# Tuning a minibinder against a DNA repair enzyme

Our starting design is an 89-residue helical minibinder that sits against a loop-rich surface of formamidopyrimidine-DNA glycosylase from Alphaproteobacteria. All structures and binding effects here are computed predictions, not experimental findings.

Target sequence: MPELPEVETVMRGLEARLRGRRILRATLRRGDLRWPFPAGLQGRLTGARVLGFRRRGKYILMRLDGGDSVLIHLGMSGRMLIGPARPNAPPPAHEHVVLETDDGGRVGFVDPRRFGAVDLVGTAQEDAHRLLRDLGPEPLDPAFSPARLAGALAGRRTPLKAALLDQRVVAGLGNIYACEALFRARLSPHRSAHTVGAGRAAALVTAIRATLGEAIAAGGSSLRDYVRPDGELGYFQHAWKVYGREGLPCERCPGPPSCPGIRRIVQSARSTFFCPRTQR

Starting binder: MDREEAVFFEILGVEDAEDPEEYRRDVRSLLRVLRQRAGERLRVLLADFFEEGFSPDELAEAILELAEDLAVDDDREAVRRAVERVLGR

Backbone model:
């Protein structure tokens, strides 16, 4: 499932292709994905000029010159195919939305599992949208601070990893990058969230930013369906320290007999990977 | 126990929970809510899973995303509480 680094990478590719372009034709091949497309979506897209893009958590906002933003969530399998228009070729399988632009360009939203989402919101009201208004701070913004994180975790007796997955605590972490950040911060995913005070919060903010920054620079992580907007794989999966590495030594341990290796457990229906020796 | 309930208990890790009996009740409540509020979408996800389209982890993520949507959209506190318990909140 795409997390902040994958969504940022997709958004940057869309911006590079679409900024300043006029949408000449919008094709909707379905009435829904996760839920119905907003009424009038095709008409609001057709003839609009794309002004720019914004990412909020795991959401993409495409801003149009008519005062609307298109809210996009990639879901689990959503990806954007960017290329030239091919009027005589059959459409790719599971391509549900197509935008054709005034420069002969084409963007298709492919979503085999149809778990993505597309909505409309006034650009001036983006942050009031029901999916955005309760999101926590952006982890890459300077305003995301140790004090902010410690405050959001205060009074939470649930496991720290589950708290980091709560998008009201911090926006954009998913299972991969929560595990990777906790490893770097030397914090146990089992730890009760409220025990993260100022020092631990500082370590965790630093770890989150470093993990996400490196993942964006690598073009995200490709696990199953995610590809970059250019069709190439992301590369951050090759830099994972703990995720998917059950039974292997982490980079900080000497291995047996002192450490049995990276452990996999299940927390709130998700696999958690951590080093039991170095994460407390 | 019906087939969907058995799948939910397996993929959401009920037997691996610290209190399996309590967590089973929470998961059962979530399934009831999803059937009422997102039944068509749930049916499509489960059909994909049985056709080997999902791994168990991917189905769990999809179910948790639907649960998150319900927590945002539904103003009934009991629904919200049931969803948040499964999310570990």
């Amino acid at each position: 499932m795409p997390e902040l680094p994958e969504v940022e990478t997709v958004m940057r590719g869309l911006e590079a292709r679409l900024r300043g372009r006029r949408i000449l034709r919008a094709t909707l091949r379905r009435g829904d994905l996760r839920w119905p497309f907003p009424a009038g979506l095709q008409g609001r897209l057709t003839g609009a000029r794309v002004l720019g893009f914004r990412r909020r958590g795991k959401y993409i906002l495409m801003r149009l010159d008519g005062g609307d933003s298109v809210l996009i969530h990639l879901g689990m399998s959503g990806r954007m195919l960017i290329g030239p228009a091919r009027p005589n070729a059959p459409p790719p399988a599971h391509e549900h939305v197509v935008l054709e632009t005034d420069d002969g360009g084409r963007v298709g939203f492919v979503d085999p599992r149809r778990f993505g989402a597309v909505d409309l919101v006034g650009t001036a009201q983006e942050d009031a949208h029901r999916l955005l208004r309760d999101l926590g701070p952006e982890p890459l913004d300077p305003a995301f601070s140790p004090a902010r994180l410690a405050g959001a975790l205060a009074g939470r007796r649930t496991p720290l990893k589950a708290a980091l997955l709560d998008q009201r605590v911090v926006a954009g972490l998913g299972n991969i990058y929560a595990c990777e950040a906790l490893f770097r911060a030397r914090l146990s995913p089992h730890r009760s969230a409220h025990t993260v005070g100022a020092g631990r919060a500082a370590a965790l903010v630093t770890a989150i930013r470093a993990t996400l920054g490196e993942a964006i620079a690598a073009g995200g992580s490709s696990l199953r369906d995610y590809v970059r907007p250019d069709g190439e794989l992301g590369y951050f999966q090759h830099a994972w320290k703990v995720y998917g590495r059950e039974g292997l030594p982490c980079e900080r341990c000497p291995g047996p007999p002192s450490c049995p290796g990276i452990r996999r457990i299940v927390q709130s229906a998700r696999s958690t990977f951590f080093c039991p020796r170095t994460q407390r | 126990m019906d087939r969907e309930e058995a799948v939910f208990f397996e993929i959401l890790g009920v037997e691996d929970a610290e209190d399996p009996e309590e967590y089973r009740r929470d998961v059962r409540s979530l399934l009831r809510v999803l059937r009422q509020r997102a039944g068509e979408r749930l049916r499509v996800l489960l059909a994909d899973f049985f056709e080997e389209g999902f791994s168990p982890d991917e189905l769990a993520e999809a179910i948790l995303e639907l649960a998150e949507d319900l927590a945002v959209d539904d103003d009934r506190e009991a629904v919200r509480r049931a969803v948040e318990r499964v999310l570990g909140r």

The binder's third helix supplies much of the interface, pairing its acidic side chains with target Arg34, Arg113, Arg130, Arg224 and Arg270. Binder Arg41, Leu45 and Ala62 gather around target Phe115, while binder Leu12 and Leu64 rest on target Ala269. Each round makes one or more swaps in the best design so far.

## Round 1

Q: Leu12 in helix 1 and Leu64 in helix 3 touch target Ala269, Arg41 in helix 2 meets target Phe115, and Val86 in helix 4 grazes target Ser268. Does the Leu12→Trp, Arg41→Tyr, Leu64→Trp and Val86→Ser variant hold on more tightly?

A: Seemingly not; its predicted grip loosens. No reliable bound structure emerges. Two tryptophans may crowd the same target loop, but any of the swaps could be responsible.

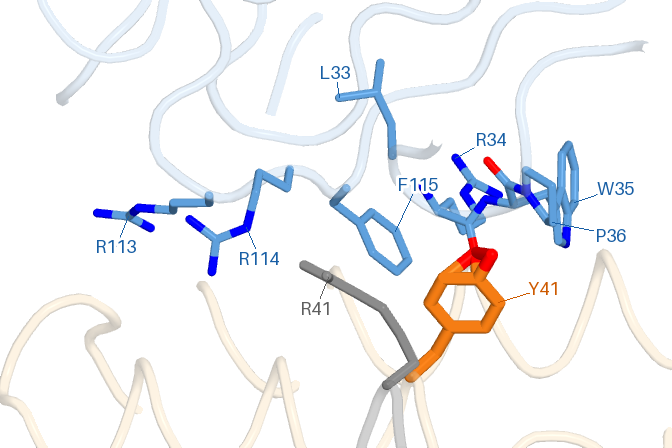
Arg41→Tyr near target Arg113, Arg114 and Phe115, with the old side chain gray, the new one orange and target residues blue. These views use one predicted model apiece and draw its polar contacts as dashes; a bond that most other predictions lack is treated as absent in the text.

## Round 2

Q: In the loop before helix 3, Phe54 lies against target Met76 and Arg113, and Ser55 brushes target Arg224. Consider Phe54→Gln with Ser55→Gln. Does the pair raise, lower or preserve binding?

A: Preserves it, by prediction, and neither swap is kept. Gln54 leaves target Met76 but hydrogen bonds to target Arg113, while Gln55 finds no lasting partner. The polar contact may offset the lost packing.

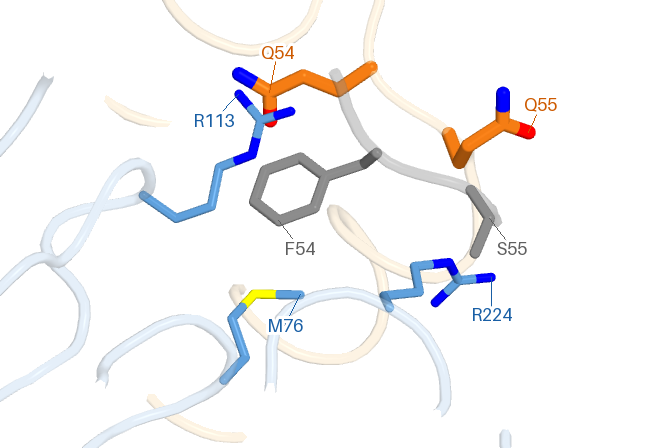
Phe54→Gln and Ser55→Gln beside target Met76, Arg113 and Arg224.

## Round 3

Q: Arg41 leans on target Phe115, and Glu61 in helix 3 forms a salt bridge with target Arg270. What is the expected outcome of Arg41→Tyr with Glu61→Leu?

A: Binding is likely impaired relative to the best design so far, and the binder's placement is uncertain. Leucine cannot form that bridge, though Tyr41, shared with round 1, is also a suspect.

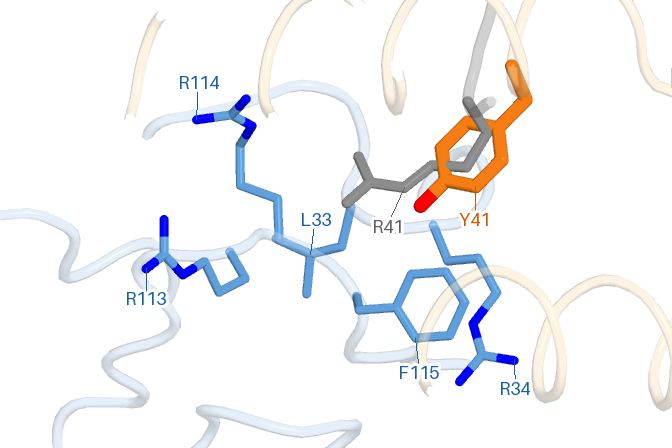
Arg41→Tyr near target Arg34, Arg113 and Phe115.

## Round 4

Q: Ala60 in helix 3 only just reaches target Ala269. If we make Ala60→Gly, do we lose affinity?

A: Yes, predicted affinity falls sharply, leaving no dependable pose. So faint a contact does not explain the drop. Glycine can loosen a helix, which may matter in this particular sequence.

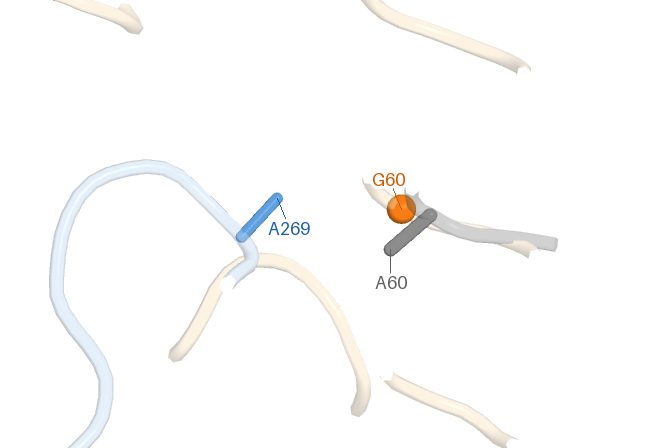
Ala60→Gly next to target Ala269.

## Round 5

Q: Along helix 3, Ala60 sits near target Ala269, Glu65 and Asp69 pair with target Arg34, and Asp73 pairs with target Arg130. Is the Ala60→Thr, Glu65→Arg, Asp69→Ser and Asp73→His variant a weaker or stronger partner?

A: Much weaker, the prediction suggests, with no trustworthy arrangement to inspect. Removing acids and adding an arginine probably suits this positively charged surface poorly.

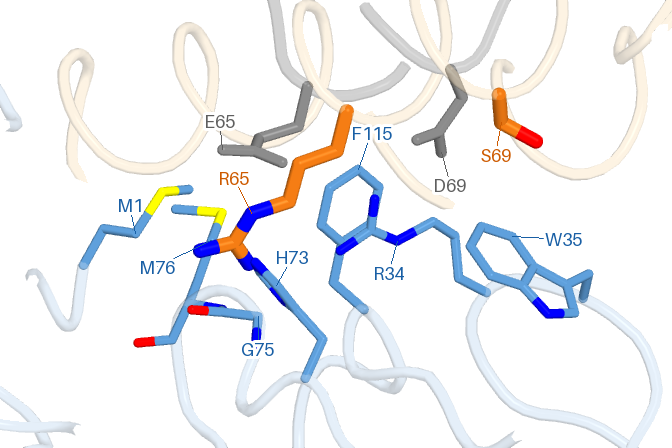
Glu65→Arg and Asp69→Ser, laid onto the earlier design's pose, near target Met1, Arg34 and Trp35.

## Round 6

Q: Phe54 touches target Met76 and Arg113, Glu65 and Asp69 bridge to target Arg34, and Leu87 in helix 4 skims target Ala162 and Ser268. Does the Phe54→Asp, Glu65→Asp, Asp69→Gln and Leu87→Thr variant hold on more tightly?

A: Seemingly not; its modelled grip loosens greatly. Its contacts cannot be read reliably, but shortening one acid and neutralizing another could weaken the pairing with target Arg34. Two hydrophobic side chains also disappear.

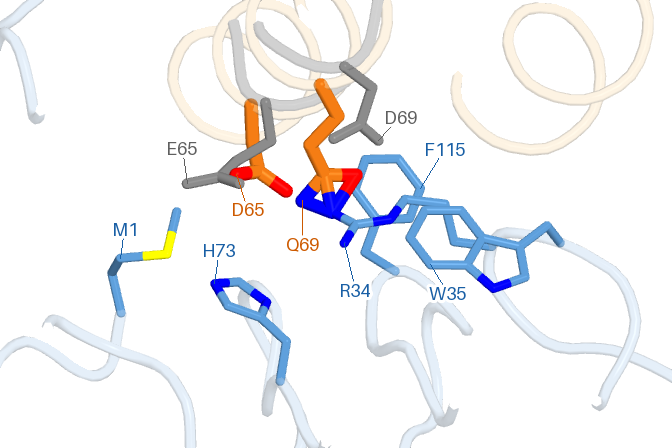
Glu65→Asp and Asp69→Gln near target Arg34, Trp35 and Phe115.

## Round 7

Q: Leu12 rests on target Ala269. Consider Leu12→Met. Does it raise, lower or preserve binding?

A: Raises it substantially in the prediction, and Met12 is carried forward. It still touches target Ala269, and the changes appear elsewhere. Binder Glu18 reaches target Ile265, binder Asp48 bridges to target Arg113, and binder Asp57 hydrogen bonds to the backbone of target Ser271. Meanwhile, binder Glu58 and Glu61 lose their bridges to target Arg113 and Arg270, respectively. Flexible, unbranched methionine may let the whole binder settle differently.

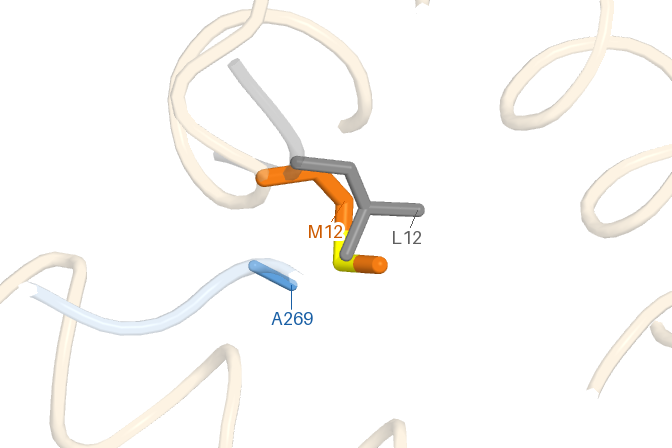
Leu12→Met beside target Ala269.

## Round 8

Q: Val86 lightly contacts target Ser268 and Ala269, and the backbone of Leu87 now hydrogen bonds to that serine. What should we expect from Val86→His with Leu87→Thr?

A: Binding is likely much impaired relative to the best design so far. No clear pose results. More polar side chains may disturb how helix 4 packs and presents its backbone.

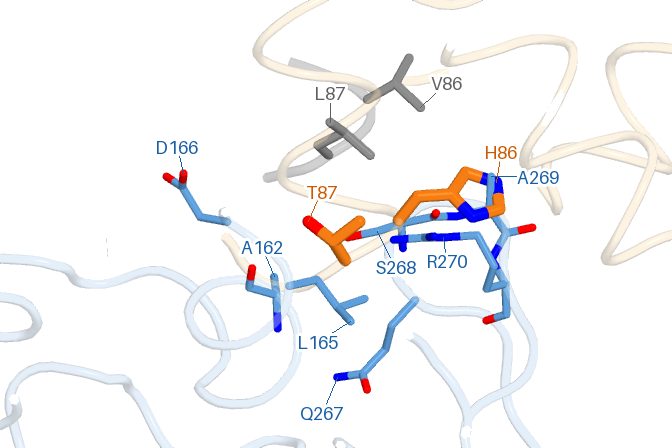
Val86→His and Leu87→Thr, laid onto the earlier design's pose, near target Ala162, Ser268 and Ala269.

## Round 9

Q: Asp48 in helix 2 pairs with target Arg113, and Asp69 with target Arg34. If we make Asp48→Phe and Asp69→Asn, do we lose affinity?

A: Yes, computed affinity falls steeply, and the complex becomes poorly defined. Each swap removes a charge facing a target arginine, a plausible cause, though their separate costs are unknown.

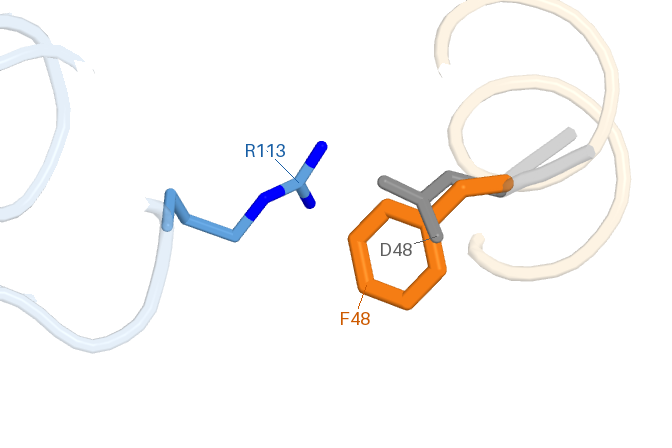
Asp48→Phe, laid onto the earlier design's pose, beside target Arg113.

## Round 10

Q: Phe54 meets target Met76 and Arg113, Glu65 meets target Met1 and Arg34, Asp73 pairs with target Arg130, and Leu87's backbone bonds to target Ser268. Is the Phe54→Lys, Glu65→Trp, Asp73→Arg and Leu87→Phe variant a weaker or stronger partner?

A: Far weaker, it appears from the model, which cannot place it with confidence. New positive charges near target arginines may be repelled, and the aromatic swaps cannot be judged separately.

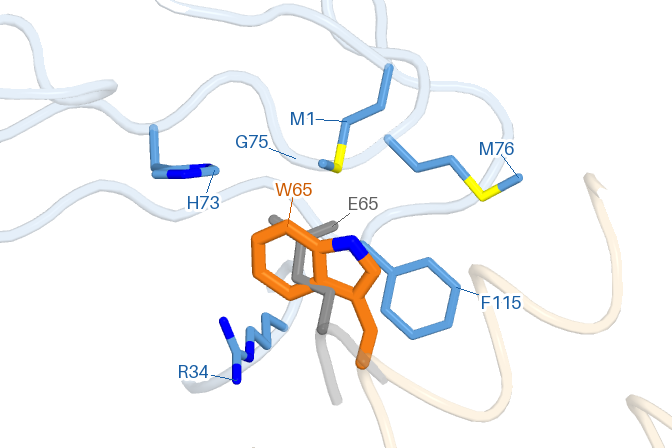
Glu65→Trp among target Met1, Arg34, Met76 and Phe115.

## Round 11

Q: Tyr23 in helix 2 hydrogen bonds to the backbone of target Ala269, while Leu59 in helix 3 has no regular target partner. Does the Tyr23→Arg and Leu59→Phe variant hold on more tightly?

A: Seemingly not; its predicted grip is far looser and its position unclear. Losing the tyrosine's hydrogen bond may matter, or the bulkier Phe59 may strain the binder's own fold.

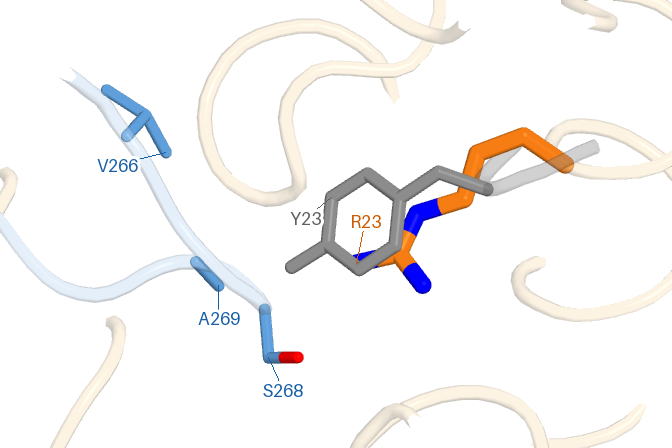
Tyr23→Arg near target Val266, Ser268 and Ala269.

## Round 12

Q: Loop residue Glu18 touches target His190 and Ile265, and Glu65 touches target Met1 while bridging to target Arg34. Consider Glu18→Asp with Glu65→Phe. Does the pair raise, lower or preserve binding?

A: Raises it, as modelled, and both swaps are kept. Asp18 retains a hydrogen bond to target His190 but leaves the isoleucine. Phe65 nestles among target Met1, Arg34, His73, Gly75, Met76 and Phe115. Filling this partly hydrophobic pocket plausibly outweighs the lost salt bridge, although this round does not separate the two swaps.

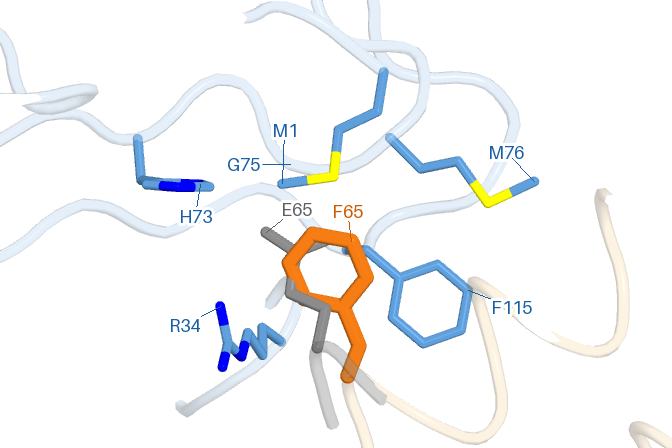
Glu65→Phe among target Met1, Arg34, His73, Gly75, Met76 and Phe115.

## Round 13

Q: Loop residue Gly53 grazes target Arg224, and Ala60 now rests on target Ala269. What is the expected outcome of Gly53→Arg with Ala60→Gly?

A: Binding is likely improved, making this the best design so far. Arg53 hydrogen bonds through its backbone to target Arg113, Gly60 hardly reaches target Ala269, and binder Asp16 shifts toward target Ile265, losing a bridge to target Arg264.

Ala60→Gly alone is costly in round 4, so context evidently matters. Arg53 may compensate by steadying its loop, or the swaps kept since then may make glycine tolerable.

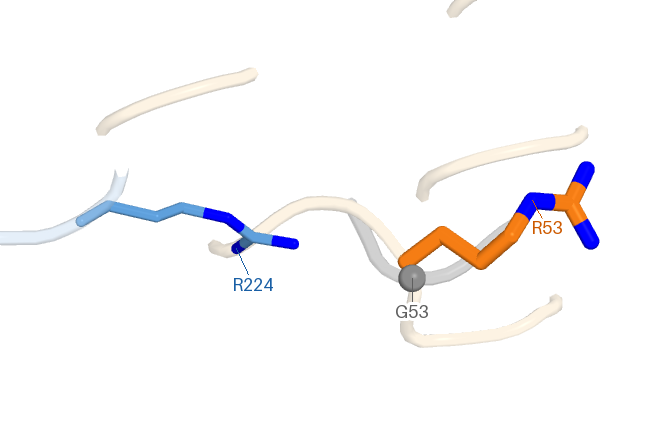
Gly53→Arg near target Arg224.

## Round 14

Q: Phe54 lies against target Met76 and Arg113, and Gly88, in the binder's tail, makes a backbone hydrogen bond to target Thr158. If we make Phe54→Gly and Gly88→Arg, do we lose affinity?

A: Yes, predicted affinity falls. Gly54 keeps only a faint contact with target Arg113. Arg88 touches target Thr158 without the hydrogen bond and sits close to target Arg168. Lost contacts and charge repulsion may both contribute.

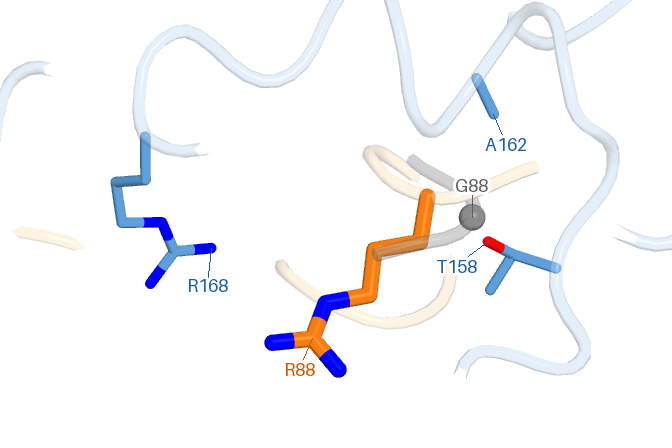
Gly88→Arg near target Thr158, Ala162 and Arg168.

## Round 15

Q: Asp18 now lacks a stable target contact, Phe54 meets target Met76 and Arg113, Ser55 brushes target Arg224, and Leu64 rests on target Ala269 and Arg270. Is the Asp18→Glu, Phe54→Leu, Ser55→Glu and Leu64→Val variant a weaker or stronger partner?

A: Stronger, the prediction suggests, and all four swaps are kept. Glu18 stays unengaged, Leu54 still touches target Arg113, Glu55 lies against target Arg224, and Val64 eases away from the target. Elsewhere, binder Glu68 gains a bridge to target Arg34 and binder Glu61 reaches target Met1. Smaller side chains may let helix 3 reseat, and the added acid may suit the basic surface, but no single swap can take the credit.

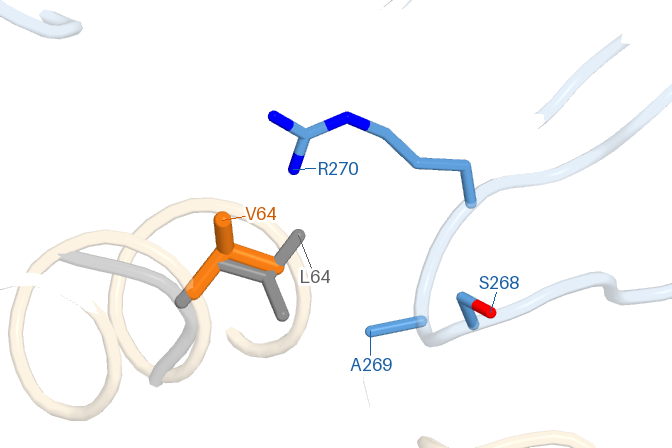
Leu64→Val beside target Ser268, Ala269 and Arg270.

## Round 16

Q: Phe65 fills the pocket around target Met76 and Phe115, and Gly88's backbone bonds to target Thr158. Does the Phe65→Met and Gly88→Leu variant hold on more tightly?

A: Seemingly not; its computed grip loosens dramatically. Met65 keeps target Met1, Gly75 and Phe115 but misses the target's Arg34, His73 and Met76. Leu88 loses the hydrogen bond. Methionine probably fills the pocket less well than a ring, and the tail may need glycine's backbone freedom.

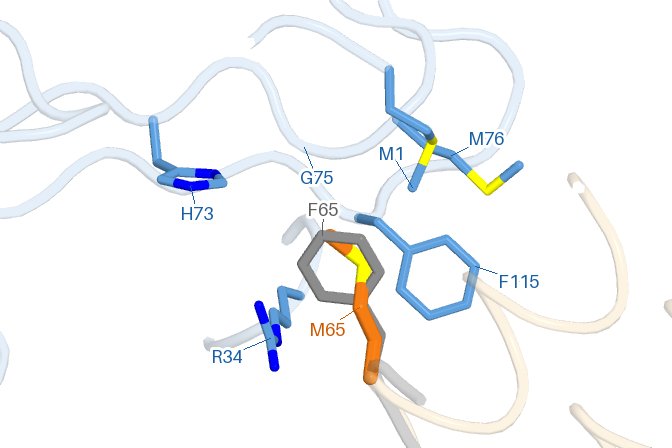
Phe65→Met among target Met1, Arg34, His73, Gly75, Met76 and Phe115.

## Round 17

Q: Glu61 touches target Met1, Met76 and Arg270, and the terminal Arg89 lies against target Asp166. Consider Glu61→Arg with Arg89→Lys. Does the pair raise, lower or preserve binding?

A: Lowers it, by prediction, so neither swap is kept. Arg61 retains only target Met1, and Lys89 merely skims the surface. Thinner packing, together with a reversed charge near target Arg270, is a likely explanation.

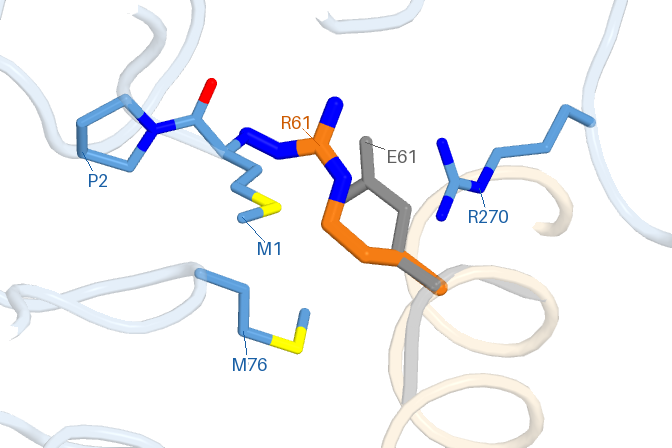
Glu61→Arg near target Met1, Met76 and Arg270.

## The resulting design

The overall best is the design from round 15, predicted to bind far better than the start. It carries Leu12→Met, Gly53→Arg, Phe54→Leu, Ser55→Glu, Ala60→Gly, Leu64→Val and Glu65→Phe, with position 18 back at glutamate.

Final binder: MDREEAVFFEIMGVEDAEDPEEYRRDVRSLLRVLRQRAGERLRVLLADFFEERLEPDELGEAIVFLAEDLAVDDDREAVRRAVERVLGR

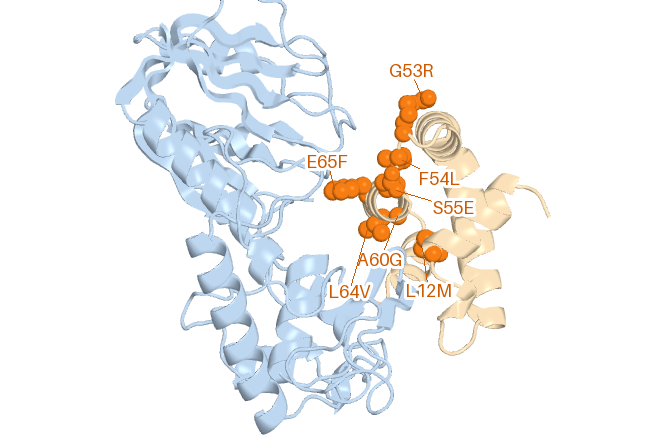
The whole final complex, with the target pale blue, the binder pale orange and side chains that differ from the start as orange spheres.

## What this target wants

The predictions favor an acidic binder face around a hydrophobic center. Binder Asp48 pairs with target Arg113, binder Glu58 with target Arg224, binder Glu68 and Asp69 with target Arg34, and binder Glu84 with target Arg168. At the center, binder Phe65 fills the pocket beside target Met76 and joins binder Leu45, Ala62 and Leu66 around target Phe115.

Near target Ala269, the predictions favor flexible or modest side chains, above all binder Met12, the only swap that improves predicted binding when tried alone. Binder position 54 accepts phenylalanine, glutamine or leucine, all of which reach target Arg113. Backbone hydrogen bonds from binder Arg53, Val86 and Gly88 secure the edges.

The predictions argue against stripping acids from helix 3 wholesale, putting arginine at binder positions 61, 65 or 73, and replacing binder Gly88 with something bulky. These warnings come from combined swaps, so they are tentative, and binder Gly60 shows that a swap that is costly in one sequence can belong to a better design in another.